Reading a nanobody interface against a BlaI/MecI/CopY family regulator

The target, a BlaI/MecI/CopY family transcriptional regulator from Gammaproteobacteria: MQLTNPELEILKLLWKEQPLTAKEIHTQLSGTVNWSYSSTRKTLERMGEKKLVSISLQENKNIYATKVSKVATLAKFAQDFAKRVLEIDGPIPAAMFTGSQILEKEEVEELEQLLNNAKRKKQSQ

The starting binder, a nanobody (VHH): EVQLVESGGGLVQTGDSLRLSCAASGSKSSSYTVAWFRQAPGKQRELVARVSRSGKIYYADFAKVRFTISRDTAKQTVYLQMSSLRPEDTAVYYCAVYGHTGEYWGQGTQVTVSS

Predicted structure:
């Protein structure tokens, strides 16, 4: 599953606070992504089709929540970065995650485990 | 990784009170948003109330006066106290949790309010 940069920004908002309406998401994107409200709604529609978000009813408005794991999603990005950009084929060092503003300590530990276990499974195949 | 079990539903009469419970297992944090939804026959599932990760509460208009959501962090249980029940409140009530691994739903508990 490939994520676009706007899709990732929306997921990062939702992992902090969800569920949110499209208007709430758009308002919080200002300063991060320079795009219109209609672009936000279109992106959310696409994310629903890609099963990245779920849609529920709050009175007369849609509210959106994530359908994908934060740690698993970020692990995939870190693996791609480590392999394709840093050309690292071994274990990913813990220092890569130091100072994160979006990961809790327990999530960093889980992320490191996922990244290292994925390497072992790949090598053993 | 989060299992939700609702309980407390049943058949009651107009004007009765009922307390729904949602017990969460596998959760390690009170930072999840927890919500109650309901789905009446032939209608879309709709939000009743939610408690955000920070403790802020939201009620749908139909629930503001008659329903109270609360949380017991020691028991990892969320409650929906329903008062002055009406036949229109007849629905399957679902507990939902929004966390970092995705959303989780319980199986639902039936509430039937007879006139």
């Amino acid at each position: 599953m490939q994520l676009t940069n706007p899709e990732l920004e929306i997921l990062k908002l939702l992992w902090k606070e969800q569920p949110l309406t499209a208007k709430e998401i758009h308002t919080q994107l200002s300063g991060t992504v320079n795009w219109s409200y209609s672009s936000t709604r279109k992106t959310l529609e696409r994310m629903g089709e890609k099963k990245l978000v779920s849609i529920s009813l709050q009175e007369n408005k849609n509210i959106y929540a994530t359908k994908v794991s934060k740690v698993a999603t970020l692990a995939k990005f870190a693996q791609d970065f480590a392999k394709r950009v840093l050309e690292i084929d071994g274990p990913i060092p813990a220092a890569m995650f130091t100072g994160s503003q979006i990961l809790e300590k327990e999530e960093v530990e889980e992320l490191e485990q996922l990244l290292n276990n994925a390497k072992r499974k790949k090598q053993s195949q | 990784e989060v299992q939700l079990v609702e309980s407390g539903g049943g058949l009651v009469q107009t004007g009765d009170s009922l307390r729904l419970s949602c017990a969460a297992s596998g959760s390690k944090s009170s930072s999840y948003t927890v919500a109650w939804f309901r789905q009446a026959p032939g209608k879309q599932r709709e939000l009743v109330a939610r408690v955000s990760r920070s403790g802020k509460i939201y009620y749908a208009d139909f629930a503001k006066v008659r329903f109270t959501i609360s949380r017991d962090t020691a028991k990892q249980t969320v409650y929906l106290q329903m008062s002055s029940l009406r036949p229109e409140d007849t629905a399957v009530y679902y507990c939902a949790v929004y966390g970092h691994t995705g959303e989780y739903w319980g199986q639902g508990t039936q509430v039937t309010v007879s006139s």

The site spans the target's helical residues W15, K16, K70 and E107, the loop from E17 to P19, and strands and loops between S54 and S69. The nanobody meets it with both its CDR loops and its framework. Numbering is sequential along each chain and follows no antibody scheme.

All structures and binding effects here are computed rather than measured, so they may be mistaken. Each variant makes replacements in the binder and is compared with the incumbent, the best design so far.

What is your verdict on Y98→F in CDR3: a help, a hindrance, or neither for predicted binding?

Prediction: A large hindrance. The binder's Y98 lies against target Q18, P19 and A65, but with phenylalanine the complex cannot be modelled reliably. Only a hydroxyl is removed, and it has no identified hydrogen bond to the target, so the contacts do not explain the loss. The starting design stays.

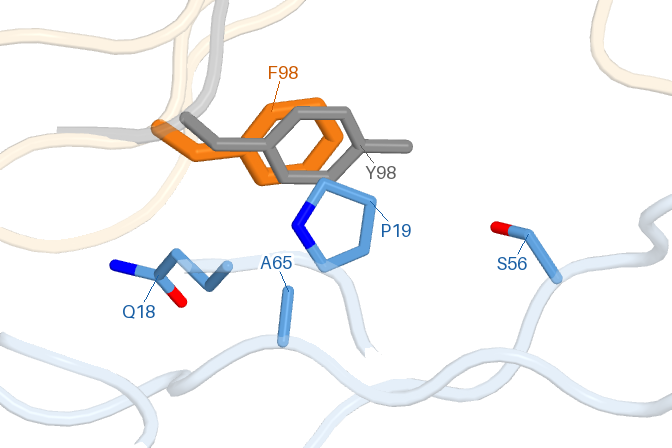
Y98→F near target Q18, P19, S56 and A65, with the old side chain gray, the new one orange and target residues blue. Each close-up shows one of several predicted models, with close polar atoms joined by dashes; a bond that most other predictions lack is treated as absent in the text.

What happens to predicted affinity when V34→D in CDR1 and H100→L in CDR3 are introduced?

Prediction: Affinity rises. Leucine keeps the histidine's packing against target W15 and K70 and its backbone hydrogen bond with K70. It gives up hydrogen bonds to target E107 and the W15 backbone, while binder R53 loses one to the target's K16 backbone. Those bonds appear dispensable. Position 34 has no steady target contact before or after, and neither replacement can be credited alone. Both enter the incumbent.

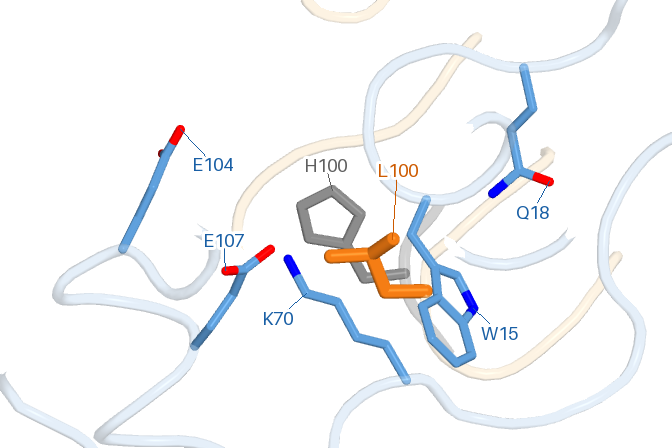
H100→L with target W15, Q18, K70, E104 and E107.

True or false: relative to the incumbent, L100→T with T101→R, both in CDR3, is expected to favor binding.

Prediction: True. The smaller threonine preserves leucine's contacts with target W15 and K70, including the backbone bond. At 101, a threonine that only grazes target S69 becomes a long, positive arginine forming a salt bridge with target E110. That pairing may contribute, though the replacements are not separated here. The incumbent now carries D34, T100 and R101.

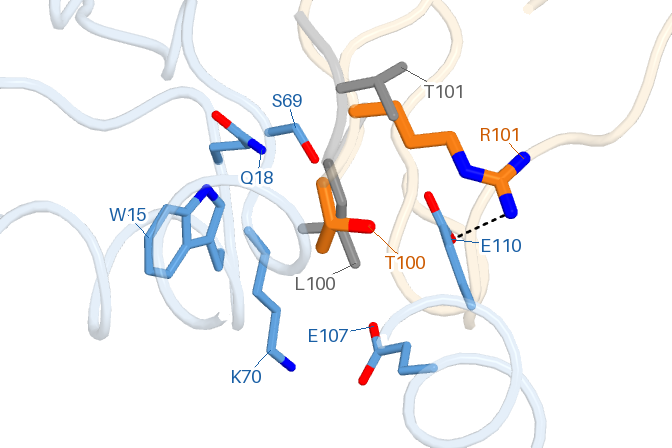
L100→T and T101→R with target W15, Q18, S69, K70, E107 and E110.

Are Y98→S and G99→N in CDR3 a help, a hindrance, or neither for modelled binding?

Prediction: A large hindrance. No dependable binding arrangement emerges. Serine removes the ring that covers target Q18, P19 and A65, while asparagine adds a side chain where glycine's backbone bonds to target Q18. Either could unsettle the loop, and the pair is discarded.

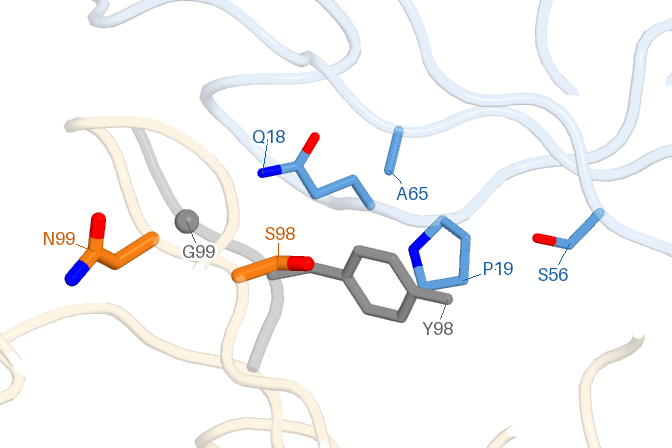
Y98→S and G99→N with target Q18, P19, S56 and A65.

How does predicted affinity respond to Y98→F alone in the present incumbent?

Prediction: Affinity holds about steady. Phenylalanine rests against target Q18, P19 and A65 just as tyrosine does, suggesting that the ring suffices here. The same replacement fares very poorly in the starting design, so its effect seems to depend on the surrounding sequence. The incumbent keeps Y98.

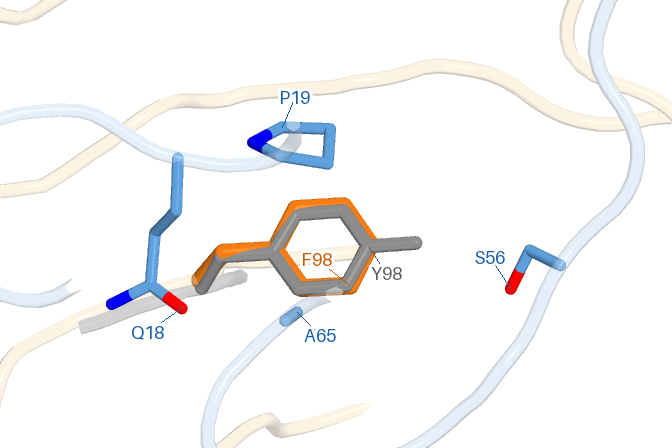
Y98→F with target Q18, P19, S56 and A65.

True or false: T100→A with G102→E in CDR3 is expected to favor binding.

Prediction: False; it would strongly disfavor binding. The binder's placement becomes uncertain. Alanine offers less surface to target W15 and K70 than threonine. Glutamate adds bulk and charge where glycine skims target T66, K67 and V68. Lost packing or crowding could be responsible, and neither replacement is kept.

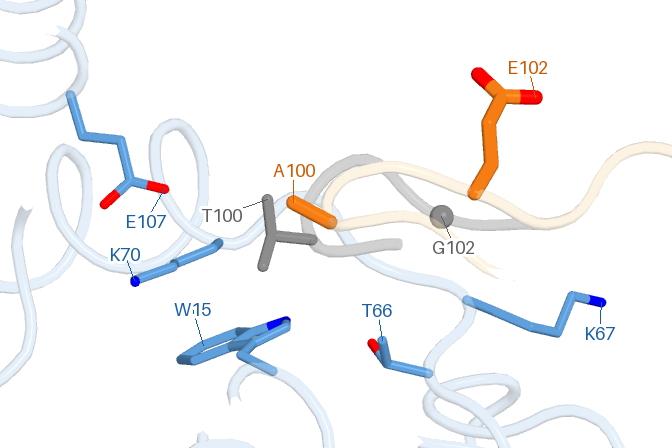
T100→A and G102→E with target W15, T66, K67, K70 and E107.

Would you call Y98→K with T100→D in CDR3 a help, a hindrance, or neither for predicted binding?

Prediction: A large hindrance. No convincing complex forms in the model. A flexible, charged chain replaces the ring against target Q18, P19 and A65, and a carboxylate replaces the threonine beside target W15 and K70. Charges are costly to shield from water, which may make them poor fits for these packing positions. The incumbent stands.

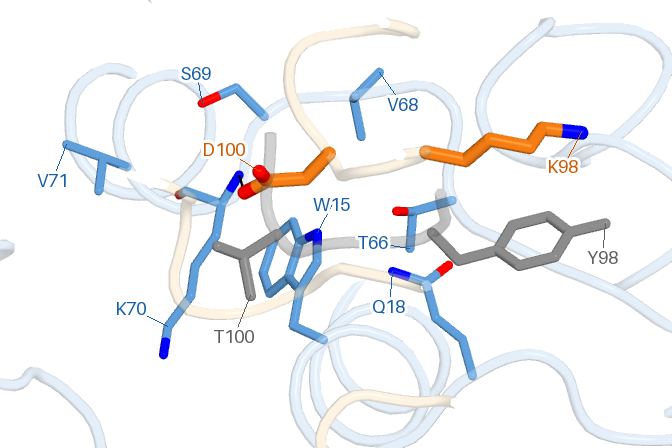
Y98→K and T100→D with target W15, Q18, T66, V68, S69, K70 and V71.

What happens to predicted affinity with S30→N in CDR1 and R101→K in CDR3?

Prediction: Affinity is essentially unchanged. Position 30 stays peripheral, brushing target E104 and E107 as serine, and E104 and E106 as asparagine. Lysine keeps the positive charge at 101 but only grazes target S69 and E110, without arginine's salt bridge. A fixed bridge therefore seems unnecessary. The incumbent retains S30 and R101.

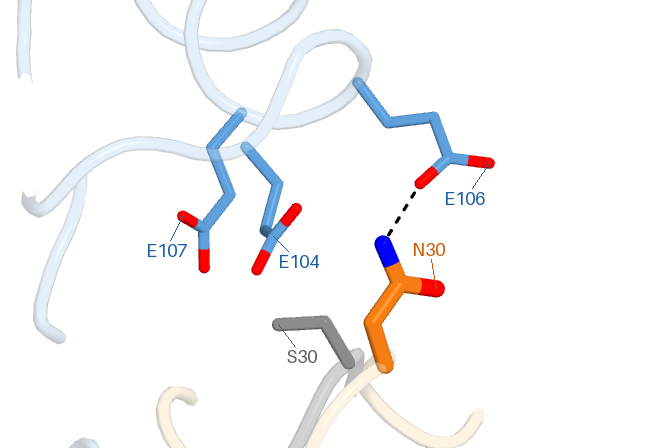
S30→N with target E104, E106 and E107.

True or false: R50→Q in CDR2 with G99→Y in CDR3 is expected to favor binding.

Prediction: False; it would disfavor binding by a wide margin. The model finds no trustworthy fit. Binder R50 lies against target P19 and hydrogen-bonds to target Q58, a reach the shorter glutamine may lack. Tyrosine puts a large ring where glycine's backbone meets target Q18. The blame cannot be divided, and both are dropped.

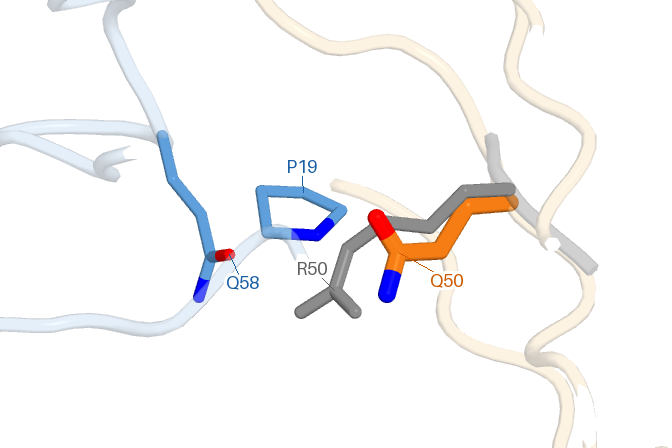
R50→Q with target P19 and Q58.

What is your verdict on Y98→F with R101→G in CDR3: a help, a hindrance, or neither for modelled binding?

Prediction: A hindrance. Phenylalanine maintains the contacts with target Q18, P19 and A65, and alone it is neutral in this incumbent, so suspicion falls on glycine. It loses the salt bridge to target E110 and merely skims target S69. Since lysine is tolerated without that bridge, lost positive charge or a looser loop is the likelier cause. The incumbent is unchanged.

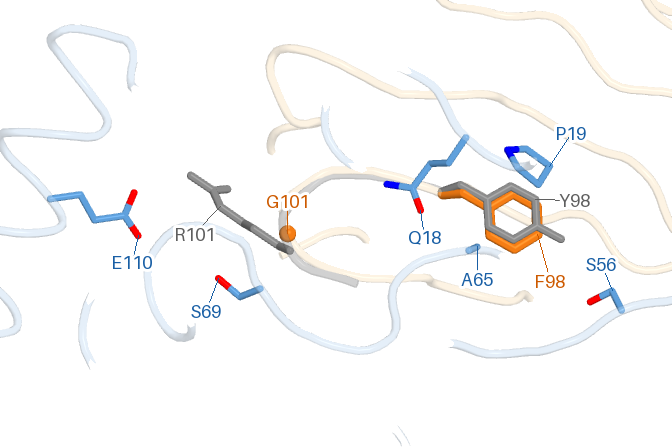
Y98→F and R101→G with target Q18, P19, S56, A65, S69 and E110.

Where does predicted affinity go with Y58→I in CDR2 and Y98→N in CDR3?

Prediction: Affinity falls. Binder Y58 lies against target Q58 and hydrogen-bonds to Q58 and E59; isoleucine touches target Q58 and I63 without those bonds. Asparagine at 98 leaves target Q18 and P19, keeps A65, and bonds to the target's T66 backbone.

The binder also shifts. Its T33 and L47 lose hydrogen bonds to the backbones of target Q18 and L57, respectively, while its K56 gains a salt bridge to target E24. The new contacts apparently fail to compensate, and the variant is set aside.

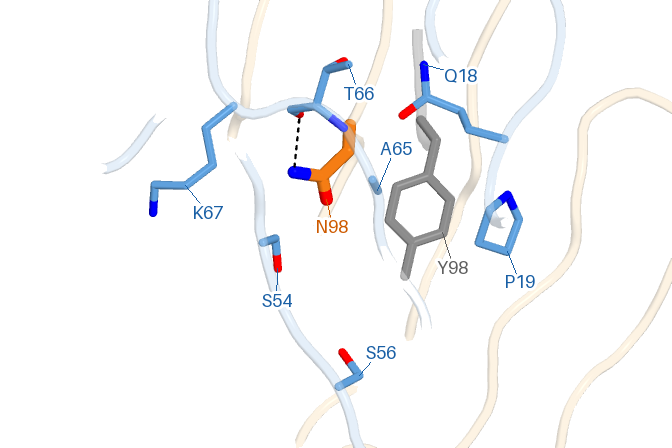
Y98→N with target Q18, P19, S54, S56, A65, T66 and K67.

True or false: Y58→N in CDR2 with Y98→F in CDR3 is expected to favor binding.

Prediction: False; it would disfavor binding. Phenylalanine again keeps its contacts with target Q18, P19 and A65, which points to position 58. The short asparagine holds neither target Q58 nor E59. Binder R50 also trades its hydrogen bond with target Q58 for one to the target's P19 backbone. Removing the ring at 58 probably leaves this patch undersupported. Neither replacement is carried forward.

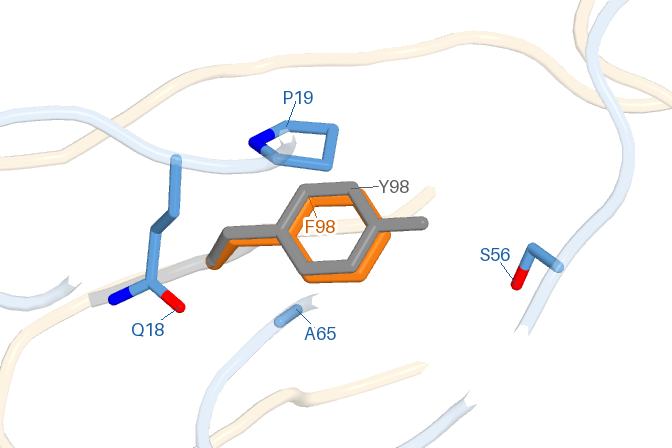
Y98→F with target Q18, P19, S56 and A65.

Is Y98→D with T100→N in CDR3 a help, a hindrance, or neither for predicted binding?

Prediction: A large hindrance. The binder cannot be placed with any assurance. Aspartate offers a short, charged group in place of the ring against target Q18, P19 and A65, and asparagine brings a polar amide to target W15 and K70. Both plausibly pack less well, though their effects are entangled. The incumbent stays.

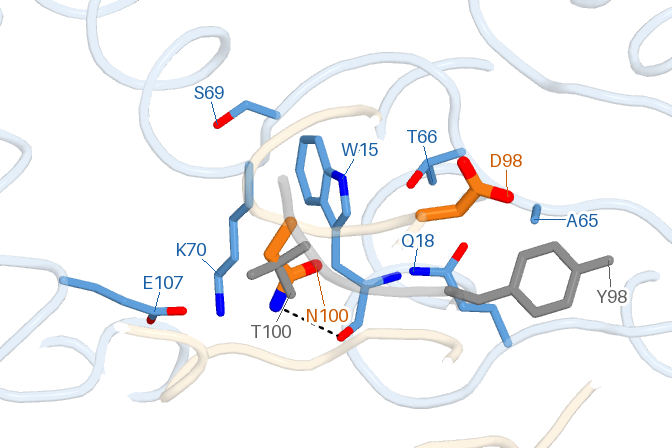
Y98→D and T100→N with target W15, Q18, A65, T66, S69, K70 and E107.

What happens to predicted affinity when Y98→V is introduced into CDR3?

Prediction: Affinity falls steeply. Valine still touches target Q18 and A65 but no longer reaches P19. Binder F37 gains contact with target I63, and binder E103 forms a salt bridge with target K67, without rescuing the variant. This single replacement suggests that hydrophobicity is insufficient at 98 and that a broad ring matters. Y98 remains.

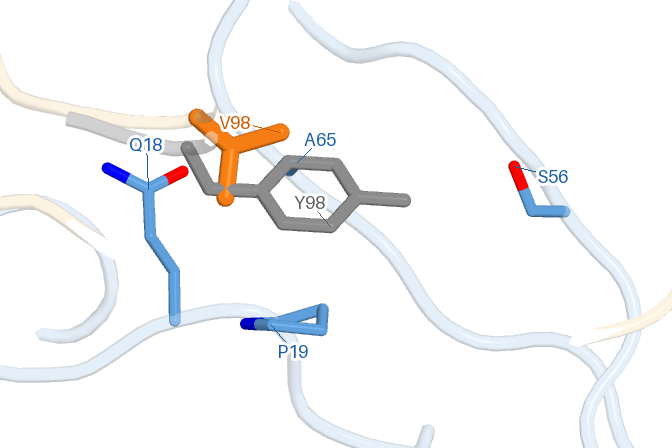
Y98→V with target Q18, P19, S56 and A65.

True or false: Y58→F in CDR2 is expected to favor binding.

Prediction: False; binding would be about the same. Phenylalanine loses the hydrogen bonds to target Q58 and E59 but still lies against Q58. The ring thus appears to matter more than the hydroxyl. With no gain, the incumbent keeps Y58.

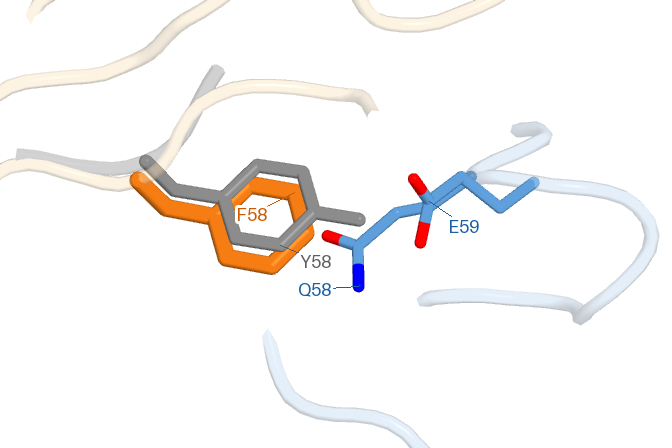
Y58→F with target Q58 and E59.

How would you judge R101→F with E103→A in CDR3: a help, a hindrance, or neither for modelled binding?

Prediction: A hindrance. Phenylalanine exchanges the salt bridge with target E110 for glancing contact with target V68 and S69. Alanine loses glutamate's hydrogen bond to target S54 and only brushes target T66. Binder F37 picks up target I63, apparently too little in return. Either lost polar group could matter, and both replacements are rejected.

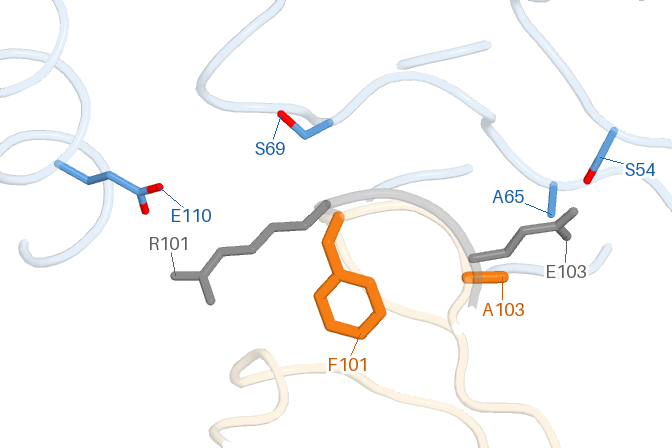
R101→F and E103→A with target S54, A65, S69 and E110.

What becomes of predicted affinity with S31→M in CDR1 and Y58→K in CDR2?

Prediction: Affinity falls. Serine hydrogen-bonds to the target's K16 backbone, whereas methionine finds no lasting contact. Lysine forms a salt bridge with target E24 but abandons target Q58 and E59. The decline fits a preference for a ring at 58, although the loss at 31 could also account for it. The incumbent holds.

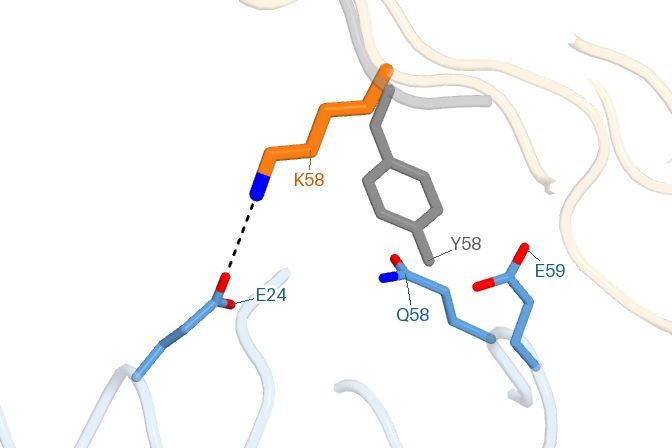
Y58→K with target E24, Q58 and E59.

True or false: G99→T in CDR3 is expected to favor binding.

Prediction: True. Threonine preserves the backbone hydrogen bond to target Q18, while binder R101 loses its salt bridge to target E110. The contacts do not explain the gain. One possibility is that a small, branched side chain restricts the loop's flexibility and lowers the cost of adopting its bound shape. T99 joins the incumbent.

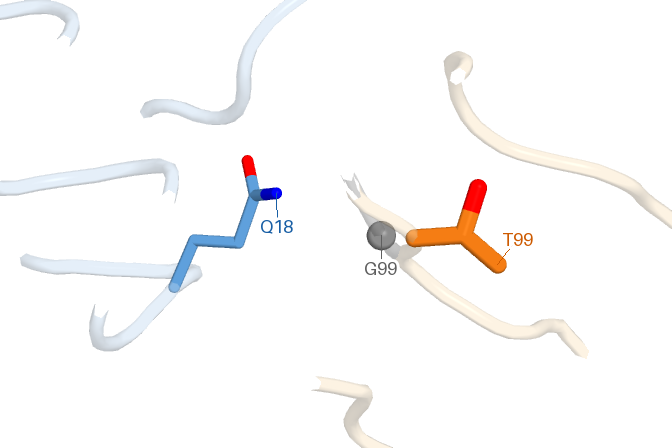
G99→T with target Q18.

This variant is the best overall. It differs from the start by V34→D, G99→T, H100→T and T101→R, and is predicted to bind far better, with a confidently modelled interface.

The final sequence: EVQLVESGGGLVQTGDSLRLSCAASGSKSSSYTDAWFRQAPGKQRELVARVSRSGKIYYADFAKVRFTISRDTAKQTVYLQMSSLRPEDTAVYYCAVYTTRGEYWGQGTQVTVSS

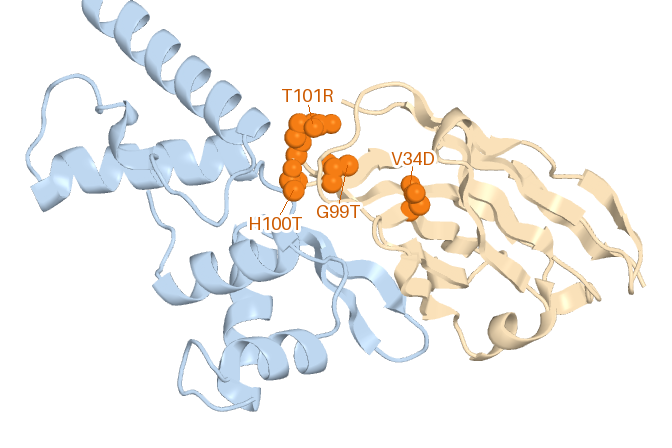
The whole final complex, with the target pale blue, the binder pale orange and side chains that differ from the start as orange spheres.

For this target, the predictions favor aromatic rings at binder position 98, against target Q18, P19 and A65, and at binder position 58, against target Q58. Tyrosine is the safer choice at 98, since phenylalanine is tolerated in only one of the two backgrounds. They favor threonine at binder positions 99 and 100, with backbone hydrogen bonds to target Q18 and K70 and with residue 100 resting against target W15 and K70. At 101, arginine or lysine appears suitable even without a steady salt bridge.

The favored design also retains binder S31 and T33 bonding to the target's backbone, R50 against target P19 and Q58, L47 paired with the target's L57 backbone, and E103 bonding to target S54. Their individual contributions remain untested, as does that of binder D34.

The predictions argue against nonaromatic residues at 58 or 98 and against glycine at 101. More tentatively, because they appear only in pairs, they discourage asparagine or tyrosine at 99, alanine, aspartate or asparagine at 100, and glutamate at 102. Throughout, they favor preserving ring packing and backbone pairing over trading them for a new salt bridge.